Scientist: The target is a thioredoxin family protein from Treponema: MEIKSIKILGRDGCRNCSTMFQNTMDILAEKNIACDCQHVTDLQQIMAYGVMSLPGLVINDKVVSYGKILSKADIEKFIEVN

The starting antibody Fv, numbered sequentially along each chain, is: VH: QVQLQESGPGLVKPSQTLSLTCSFSGFSLSTDGVAVGWIRQPSGKGLEWLAHILWNDDKNYNPSLKSRLTISKDTSKNQVSLKITSVTAADTAVYFCARTKQLGYPADSWGQGTLVTVSS VL: DIQMTQSTSSLSASVGDRVTITCRASQSIGDNLNWYQQKPGKAVKLLIYWEDKLQSGVPSRFSGSGSGTDYTLTISSLQQEDFATYFCQQTLDPPWTFGQGTKLEIK

Folding the sequences together gives this model.
Amino acid sequence: MEIKSIKILGRDGCRNCSTMFQNTMDILAEKNIACDCQHVTDLQQIMAYGVMSLPGLVINDKVVSYGKILSKADIEKFIEVN
Amino acid sequence: QVQLQESGPGLVKPSQTLSLTCSFSGFSLSTDGVAVGWIRQPSGKGLEWLAHILWNDDKNYNPSLKSRLTISKDTSKNQVSLKITSVTAADTAVYFCARTKQLGYPADSWGQGTLVTVSS
Amino acid sequence: DIQMTQSTSSLSASVGDRVTITCRASQSIGDNLNWYQQKPGKAVKLLIYWEDKLQSGVPSRFSGSGSGTDYTLTISSLQQEDFATYFCQQTLDPPWTFGQGTKLEIK
Repeated sequence: MEIKSIKILGRDGCRNCSTMFQNTMDILAEKNIACDCQHVTDLQQIMAYGVMSLPGLVINDKVVSYGKILSKADIEKFIEVN
Repeated sequence: QVQLQESGPGLVKPSQTLSLTCSFSGFSLSTDGVAVGWIRQPSGKGLEWLAHILWNDDKNYNPSLKSRLTISKDTSKNQVSLKITSVTAADTAVYFCARTKQLGYPADSWGQGTLVTVSS
Repeated sequence: DIQMTQSTSSLSASVGDRVTITCRASQSIGDNLNWYQQKPGKAVKLLIYWEDKLQSGVPSRFSGSGSGTDYTLTISSLQQEDFATYFCQQTLDPPWTFGQGTKLEIK
């Protein structure tokens, strides 16, 4: 399956969310994947995904994780499986 | 300035429904990201989060109490209400309401609290 | 549920002392930790949010830090108005749980 978009759902100023975002960017660069990657902080957009807690990881508009602080390896595994 | 004030019955008999109202000023629950929540403190014990309601009417409840809790808002009156059904002595506590902005944000403004005693 | 443990329920100190209050999470919560101050009959006051961010209007003698699952609130030079009960809270995953509190008393 081709990955076209990744979103990190998180609050403004969240250190863990910023780290997850940077790790995602690094993975995409390492794997030569061209995809849109965003850190979404707008609460209306976040709530539209139906998550109950943050941070969240969204791949191709599908929530694959929420309420967990994911390592780079965790994110890489989600990217490889999706 | 942001202010919140709780009001409640003071005394409630076991098995009855406890109704609480939070009246607030200095902010609106129509503002994106804003939520108001309820926290309680039994005598000599710690704080327990109960529920919150967001500006868009989304609601979250403490799972251990979810079946007994109902939260609602009246944005035009700047009020949030909490109902707790089938109360017991374990529900005796000081009840606080508080404002938060988004999921994962702290409760940055609190009321002074109102004591509710459940006693026959 | 994520449990927050404040192992010290009461602490005695004198004005001018450096005071540390600790809090432990039952699992990794990252920077999703807040500190509150409670005085009898008064509104609870937010001091520190997201582990180490100082809330507006809170004196700079208050600071927060964390390592692993252990978190600390530090008061660098205790003032008369700082005698209160202090609670930590996690906001990673609902229910947003609190520590049992640490009461700071006059020695």

Colleague: All structures and changes in binding here are computed predictions, unconfirmed by measurement.

Scientist: What happens with heavy D58E in CDR-H2 and light L92K in CDR-L3?

Colleague: That mutant is a poorer predicted binder than the start, which remains the current lead. Heavy Asp58 grazes target Met47, and light Leu92 rests against target Ile69. The mutant has no reliable pose, but lysine may be a poor partner for that nonpolar isoleucine.

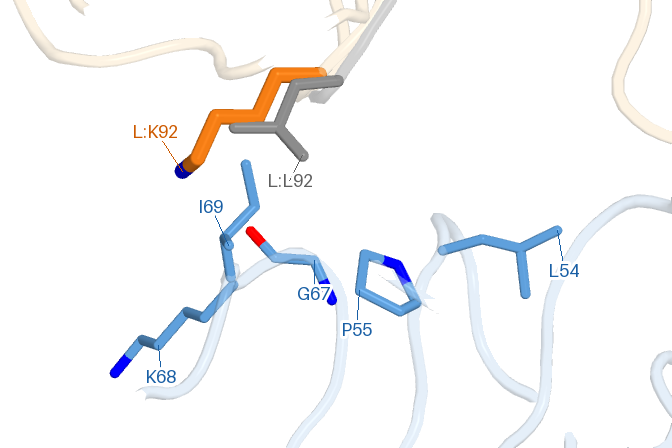
Light L92K overlaid on the earlier pose near target Gly67 and Ile69, with the old side chain gray, the new one orange and target residues blue. Only one of the repeated predictions is pictured each time, with dashes for its possible hydrogen bonds; some don't hold up in repeat predictions, and the text doesn't count them.

Scientist: And light D31G in CDR-L1 with light L92M?

Colleague: The calculation disfavors it. In the start, light Asp31 forms a salt bridge with target Arg11 and hydrogen bonds to the Arg15 backbone, while its own backbone bonds to target Asn16. Glycine cannot supply that charge, though the mutant's placement is uncertain and either substitution could be responsible.

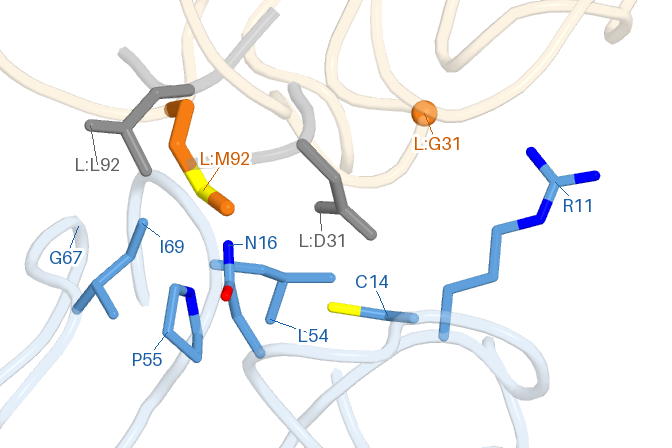
Light L92M and D31G with target Arg11, Asn16 and Ile69.

Scientist: What about heavy Q102Y in CDR-H3 with light D31S?

Colleague: This is expected to be a weaker binder than the start. Heavy Gln102 lies against Leu43 in a target helix. No dependable pose shows whether tyrosine fits there, but light Ser31 lacks the charge to pair with target Arg11.

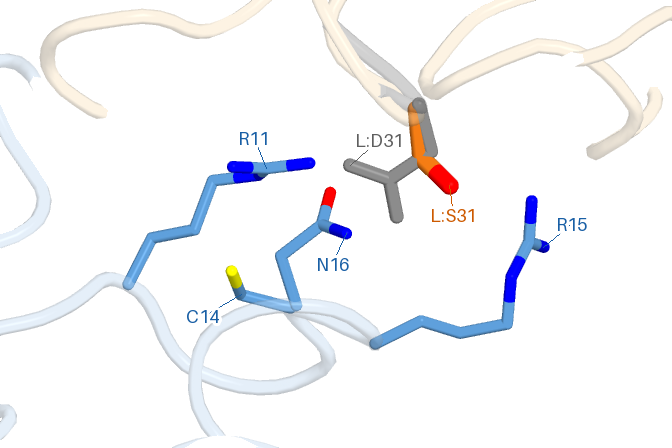
Light D31S overlaid on the earlier pose near target Arg11, Arg15 and Asn16.

Scientist: How about heavy D32S in CDR-H1 and light D93S in CDR-L3?

Colleague: The pair is predicted to improve binding, and this mutant becomes the current lead. Heavy Asp32 and light Asp93 hydrogen bond to target Gln44 and Ser53 respectively, whereas the serines only brush target Leu43 and Gly67. However, the light Leu92 backbone gains a hydrogen bond to target Ser53. Shedding two charges that are costly to bury may also help.

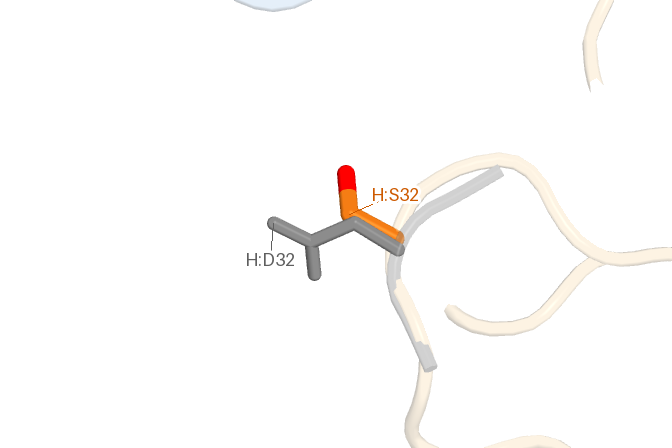
Heavy D32S, with the old binder overlaid on the new pose.

Scientist: What do heavy Q102K, light N32D and light W96Y do?

Colleague: Together they are predicted to impair binding. Heavy 102 trades packing against target Leu43 for a salt bridge with Asp12, and light 32 turns its hydrogen bond to target Arg11 into a salt bridge. Either ring at light 96 only skims target Met52. Heavy Leu54 gains packing there, but light Asp31 loses its backbone bond to target Asn16. The losses may outweigh the new charge pairs.

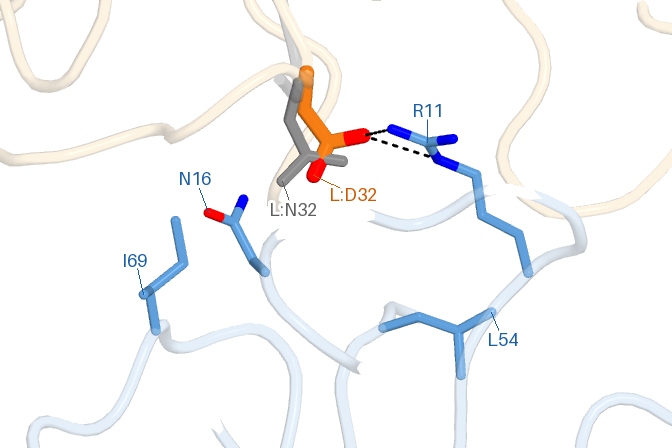
Light N32D with target Arg11 and Asn16.

Scientist: And light N32D with light T91G in CDR-L3?

Colleague: Predicted binding is about unchanged, so the current lead stays. Light Asp32 again pairs with target Arg11, while light Asp31 gains packing against target Arg15 and loses its bond to Asn16, perhaps an even trade. Neither residue at light 91 makes steady target contact.

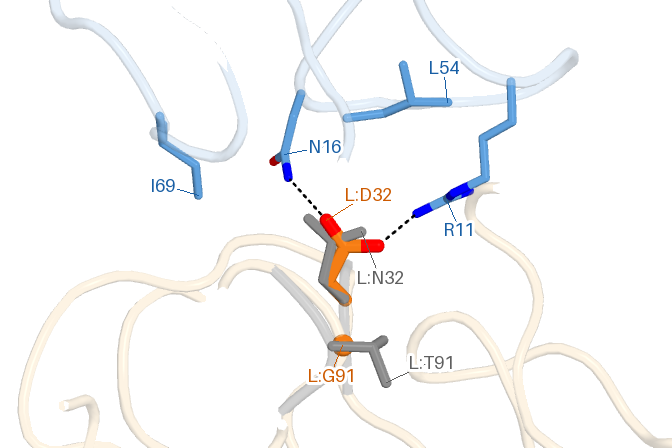
Light N32D and T91G with target Arg11, Asn16 and Leu54.

Scientist: What about heavy G104L in CDR-H3 and light W50P in CDR-L2?

Colleague: That mutant is disfavored by the calculation. Heavy Gly104 just reaches target Arg11, while light Trp50 lies against it. Proline removes that broad aromatic surface and may distort the loop. Without a trustworthy pose, the leucine's role is unclear.

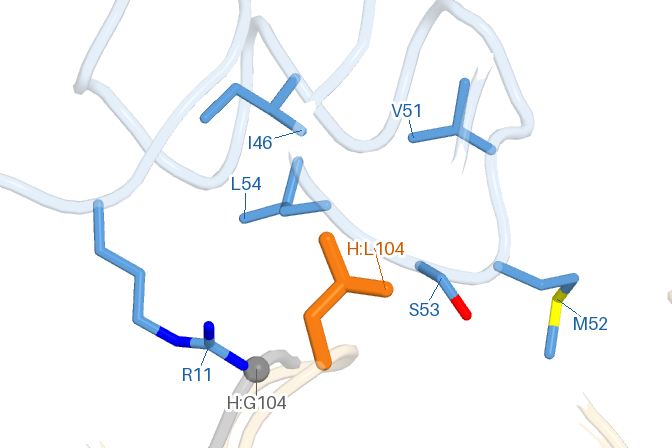
Heavy G104L with target Arg11, Ile46, Val51 and Leu54.

Scientist: How do S32E, N60S and Q102K fare, all in the heavy chain?

Colleague: They give a better predicted binder, now the current lead. Heavy Glu32 reaches further than serine, packing against target Leu43 and Gln44 and hydrogen bonding to the Gln44 backbone. Heavy 60, in CDR-H2, stays marginal to target Met52, and heavy Lys102 only grazes target Asp12 and Leu43. Light Asp31 gains a bond to the target Arg15 backbone, while light Leu92 loses its bond to target Ser53. No single substitution's effect is isolated.

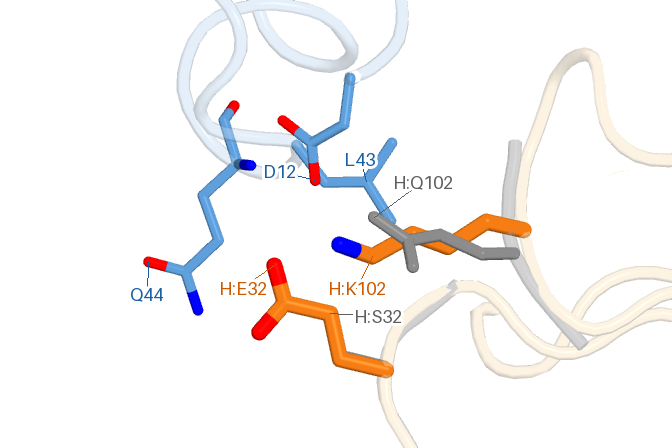
Heavy S32E and Q102K near target Asp12, Leu43 and Gln44, with the old binder overlaid on the new pose.

Scientist: And heavy K102Q with heavy G104Y?

Colleague: This is expected to be a stronger binder and takes over as the current lead. Where glycine offers almost nothing, heavy Tyr104 nestles against target Ile46, Met47, Val51, Met52, Ser53 and Leu54, and hydrogen bonds to the Val51 backbone. A ring with a polar tip seems to suit this largely nonpolar patch between helix and loop. Heavy Gln102 regains packing against target Leu43, and light Leu92 recovers its bond to target Ser53. Heavy Glu32 and Leu103 shift their packing to target Met47.

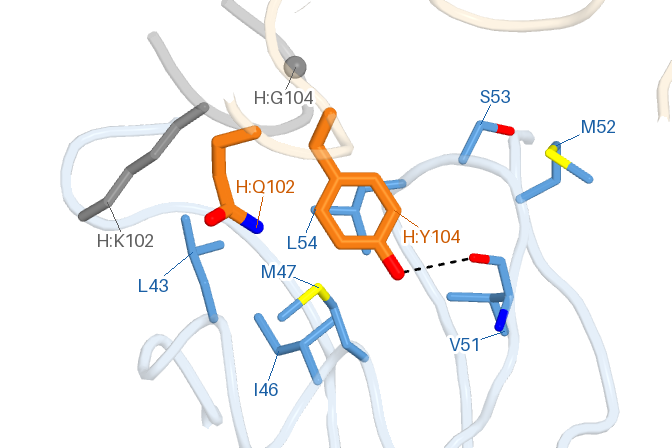
Heavy G104Y and K102Q with target Leu43, Ile46, Met47, Val51 and Leu54.

Scientist: What comes of light G30N and N32E, both in CDR-L1?

Colleague: They make a far poorer predicted binder. Light Gly30 only skirts target Asn16 and Ile69, whereas Asn30 packs against both and hydrogen bonds to target Arg11 and Asn16. Light Glu32 replaces a hydrogen bond to Arg11 with a salt bridge. But light Asp31 and Glu51 lose their salt bridges to target Arg11 and Arg15 respectively, and light Leu92 loses packing against target Gly67. The new contacts appear to displace more valuable ones.

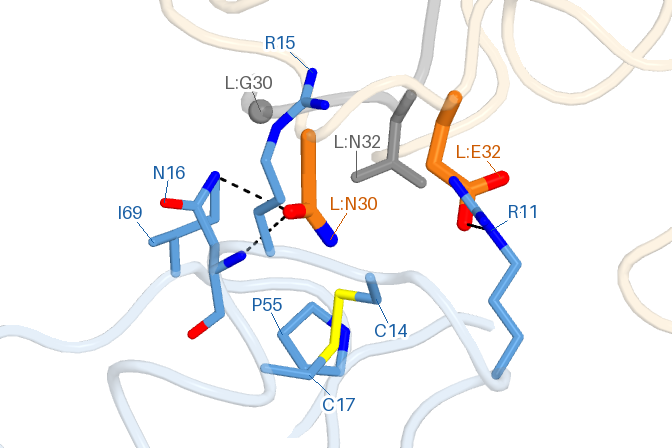
Light G30N and N32E with target Arg11, Arg15, Asn16 and Ile69.

Scientist: What about heavy E32S with light T91A?

Colleague: The calculation favors this mutant, making it the current lead. Heavy 32 gives up packing against target Met47, leaving faint contact with it and Gln44. Light 91 still has no steady target contact, while light Ser93 settles against target Gly67. These small shifts do not clearly explain the gain.

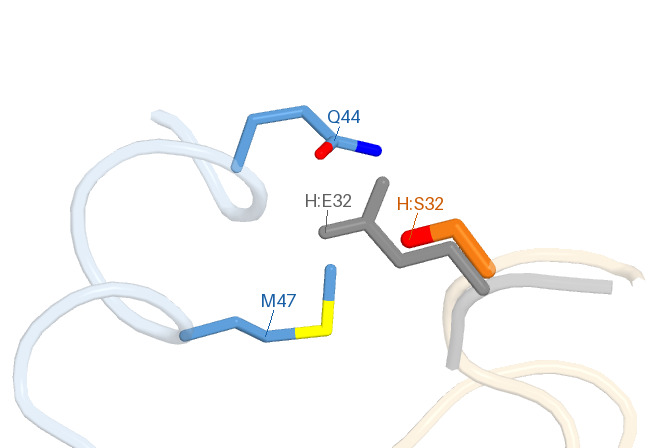
Heavy E32S with target Gln44 and Met47.

Scientist: And heavy G33R in CDR-H1 with light D31T?

Colleague: They are predicted to impair binding severely. Heavy Gly33 sits just within reach of target Met47, where arginine may be too bulky, and threonine cannot keep the salt bridge from light 31 to target Arg11. Both explanations are inferences, since the mutant cannot be placed reliably.

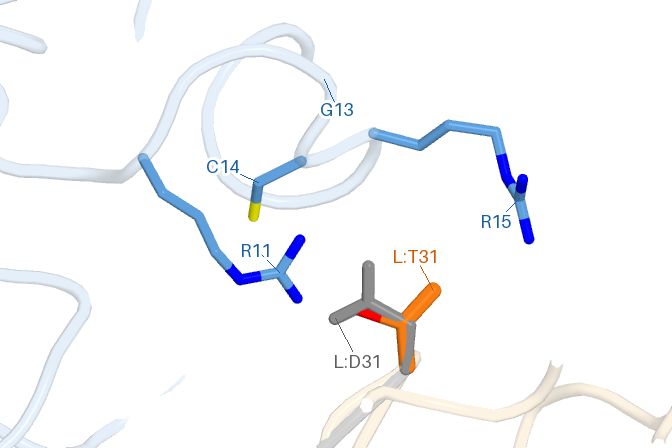
Light D31T overlaid on the earlier pose near target Arg11 and Arg15.

Scientist: What do heavy Y104I and light L92E do?

Colleague: The calculation strongly disfavors them. Isoleucine lacks the ring that heavy Tyr104 spreads across the nonpolar patch, and its hydroxyl too. Glutamate puts a charge where light Leu92 rests against target Gly67 and Ile69. Either could be costly, but the new contacts remain uncertain.

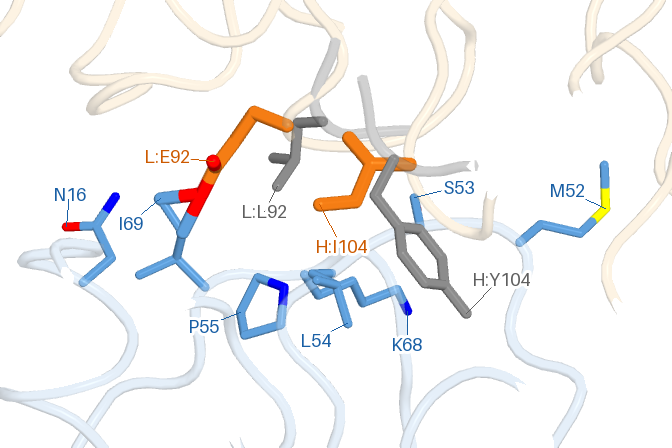
Heavy Y104I and light L92E with target Met52, Ser53, Leu54 and Ile69.

Scientist: How about heavy Y105L in CDR-H3 with light D31L?

Colleague: A much weaker binder is expected. Heavy Tyr105 has only glancing contact with target Leu43, whereas light Asp31 pairs with target Arg11. Losing that charge pair is a likely cost, although the pose is unresolved and the tyrosine might support its own loop.

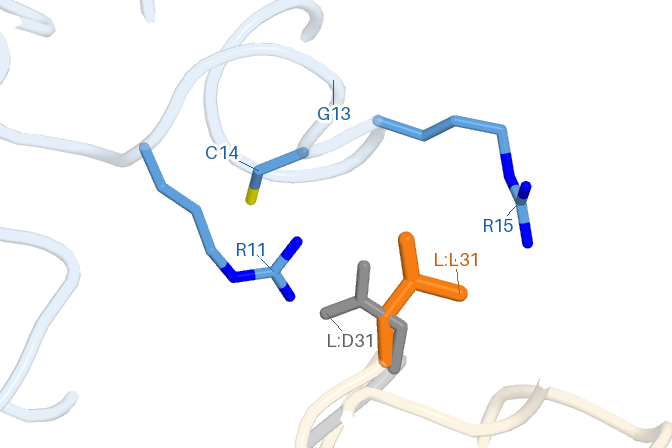
Light D31L overlaid on the earlier pose near target Arg11 and Arg15.

Scientist: And heavy G33E, heavy Y104F and light N32D?

Colleague: This is a far poorer predicted binder than the current lead. Heavy Glu33 gains packing against target Leu43 and light Asp32 pairs with target Arg11, but heavy Phe104 only brushes target Met52. Heavy Trp55 loses its packing against target Met47, and light Leu92 and Trp96 lose their hold on target Ser53. Tyrosine's hydroxyl may anchor the ring at the target Val51 backbone, though the other substitutions could also shift the pose.

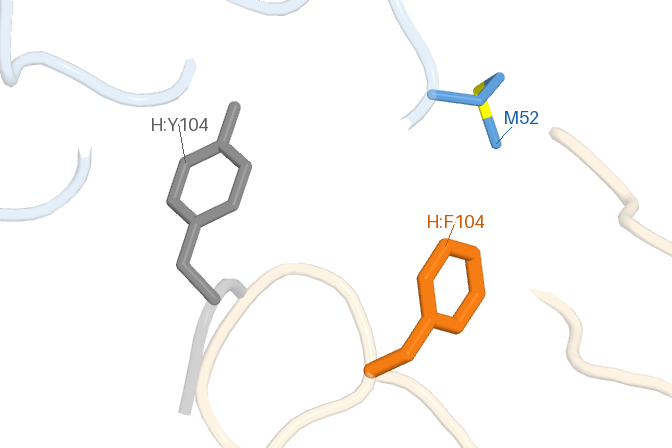
Heavy Y104F near target Met52, with the old binder overlaid on the new pose.

Scientist: What about heavy Y104W with light G30F and S93G?

Colleague: They are predicted to impair binding greatly, and no reliable pose emerges. Tryptophan may not reproduce tyrosine's fit or hydrogen bond. Phenylalanine at light 30 could crowd target Asn16 and Ile69, and light 93 loses its side chain beside target Gly67.

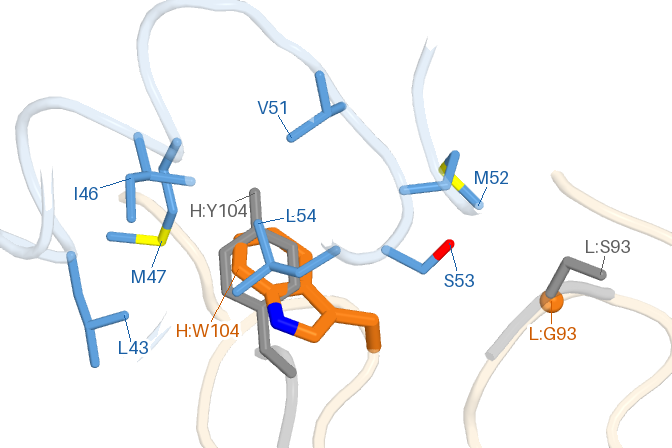
Heavy Y104W and light S93G with target Ile46, Met47, Val51 and Leu54.

Scientist: How do heavy Q102W, light G30W and light W96Q fare?

Colleague: That mutant is expected to be a much weaker binder. In the current lead, heavy Gln102 lies against target Leu43, light Gly30 skirts target Asn16 and Ile69, and light Trp96, in CDR-L3, rests on target Ser53. Adding two bulky rings and removing another may spoil the fit, but the pose is too uncertain to tell.

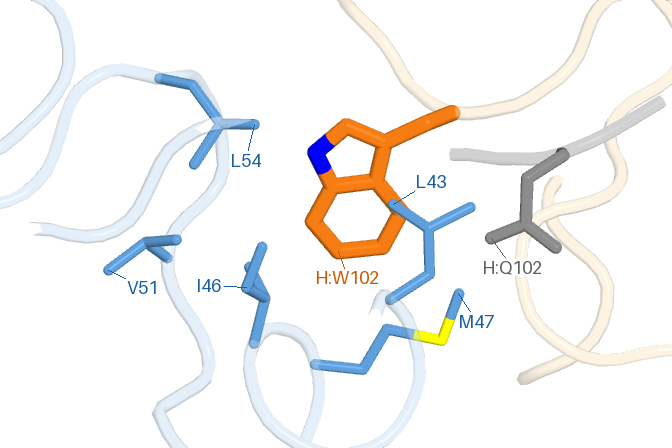
Heavy Q102W with target Leu43, Ile46 and Met47.

Scientist: Which design ranks best overall?

Colleague: The current lead, a far better predicted binder than the start, with a confidently modelled interface. It carries heavy D32S, N60S and G104Y, and light T91A and D93S: VH: QVQLQESGPGLVKPSQTLSLTCSFSGFSLSTSGVAVGWIRQPSGKGLEWLAHILWNDDKSYNPSLKSRLTISKDTSKNQVSLKITSVTAADTAVYFCARTKQLYYPADSWGQGTLVTVSS VL: DIQMTQSTSSLSASVGDRVTITCRASQSIGDNLNWYQQKPGKAVKLLIYWEDKLQSGVPSRFSGSGSGTDYTLTISSLQQEDFATYFCQQALSPPWTFGQGTKLEIK

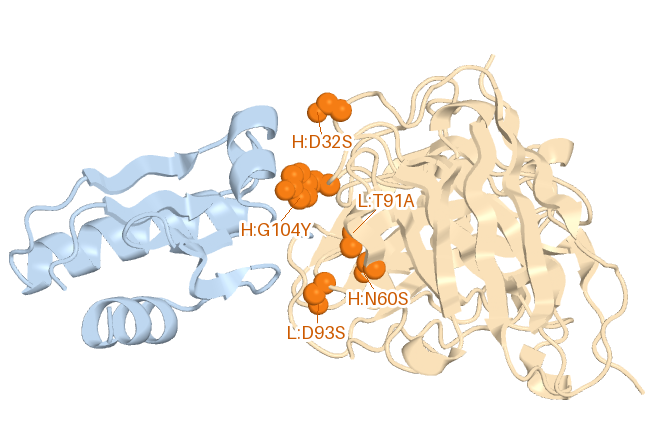
The final complex, with the target pale blue, the binder pale orange and side chains that differ from the start as orange spheres.

Scientist: So what does this target want from a binder?

Colleague: The predictions favor tyrosine at heavy 104, covering the patch around target Ile46, Met47 and Leu54 and bonding to the Val51 backbone. Around it, they favor uncharged packing: heavy Trp55 and Leu103 against target Met47, heavy Leu54 against target Met52, and heavy Gln102 against target Leu43. The target's arginines suit acidic partners, light Asp31 for Arg11 and light Glu51 for Arg15, with the light Trp50 ring also against Arg11. Light Leu92, Ser93 and Trp96 provide an uncharged surface for target Ser53, Gly67 and Ile69.

The predictions disfavor mutants that replace heavy Tyr104, remove the light Asp31 charge, put a charge at light 92, or enlarge light Gly30 or heavy Gly33. An extra acid at light 32 brings no evident gain. Because substitutions always come in combination, each of these preferences remains an inference.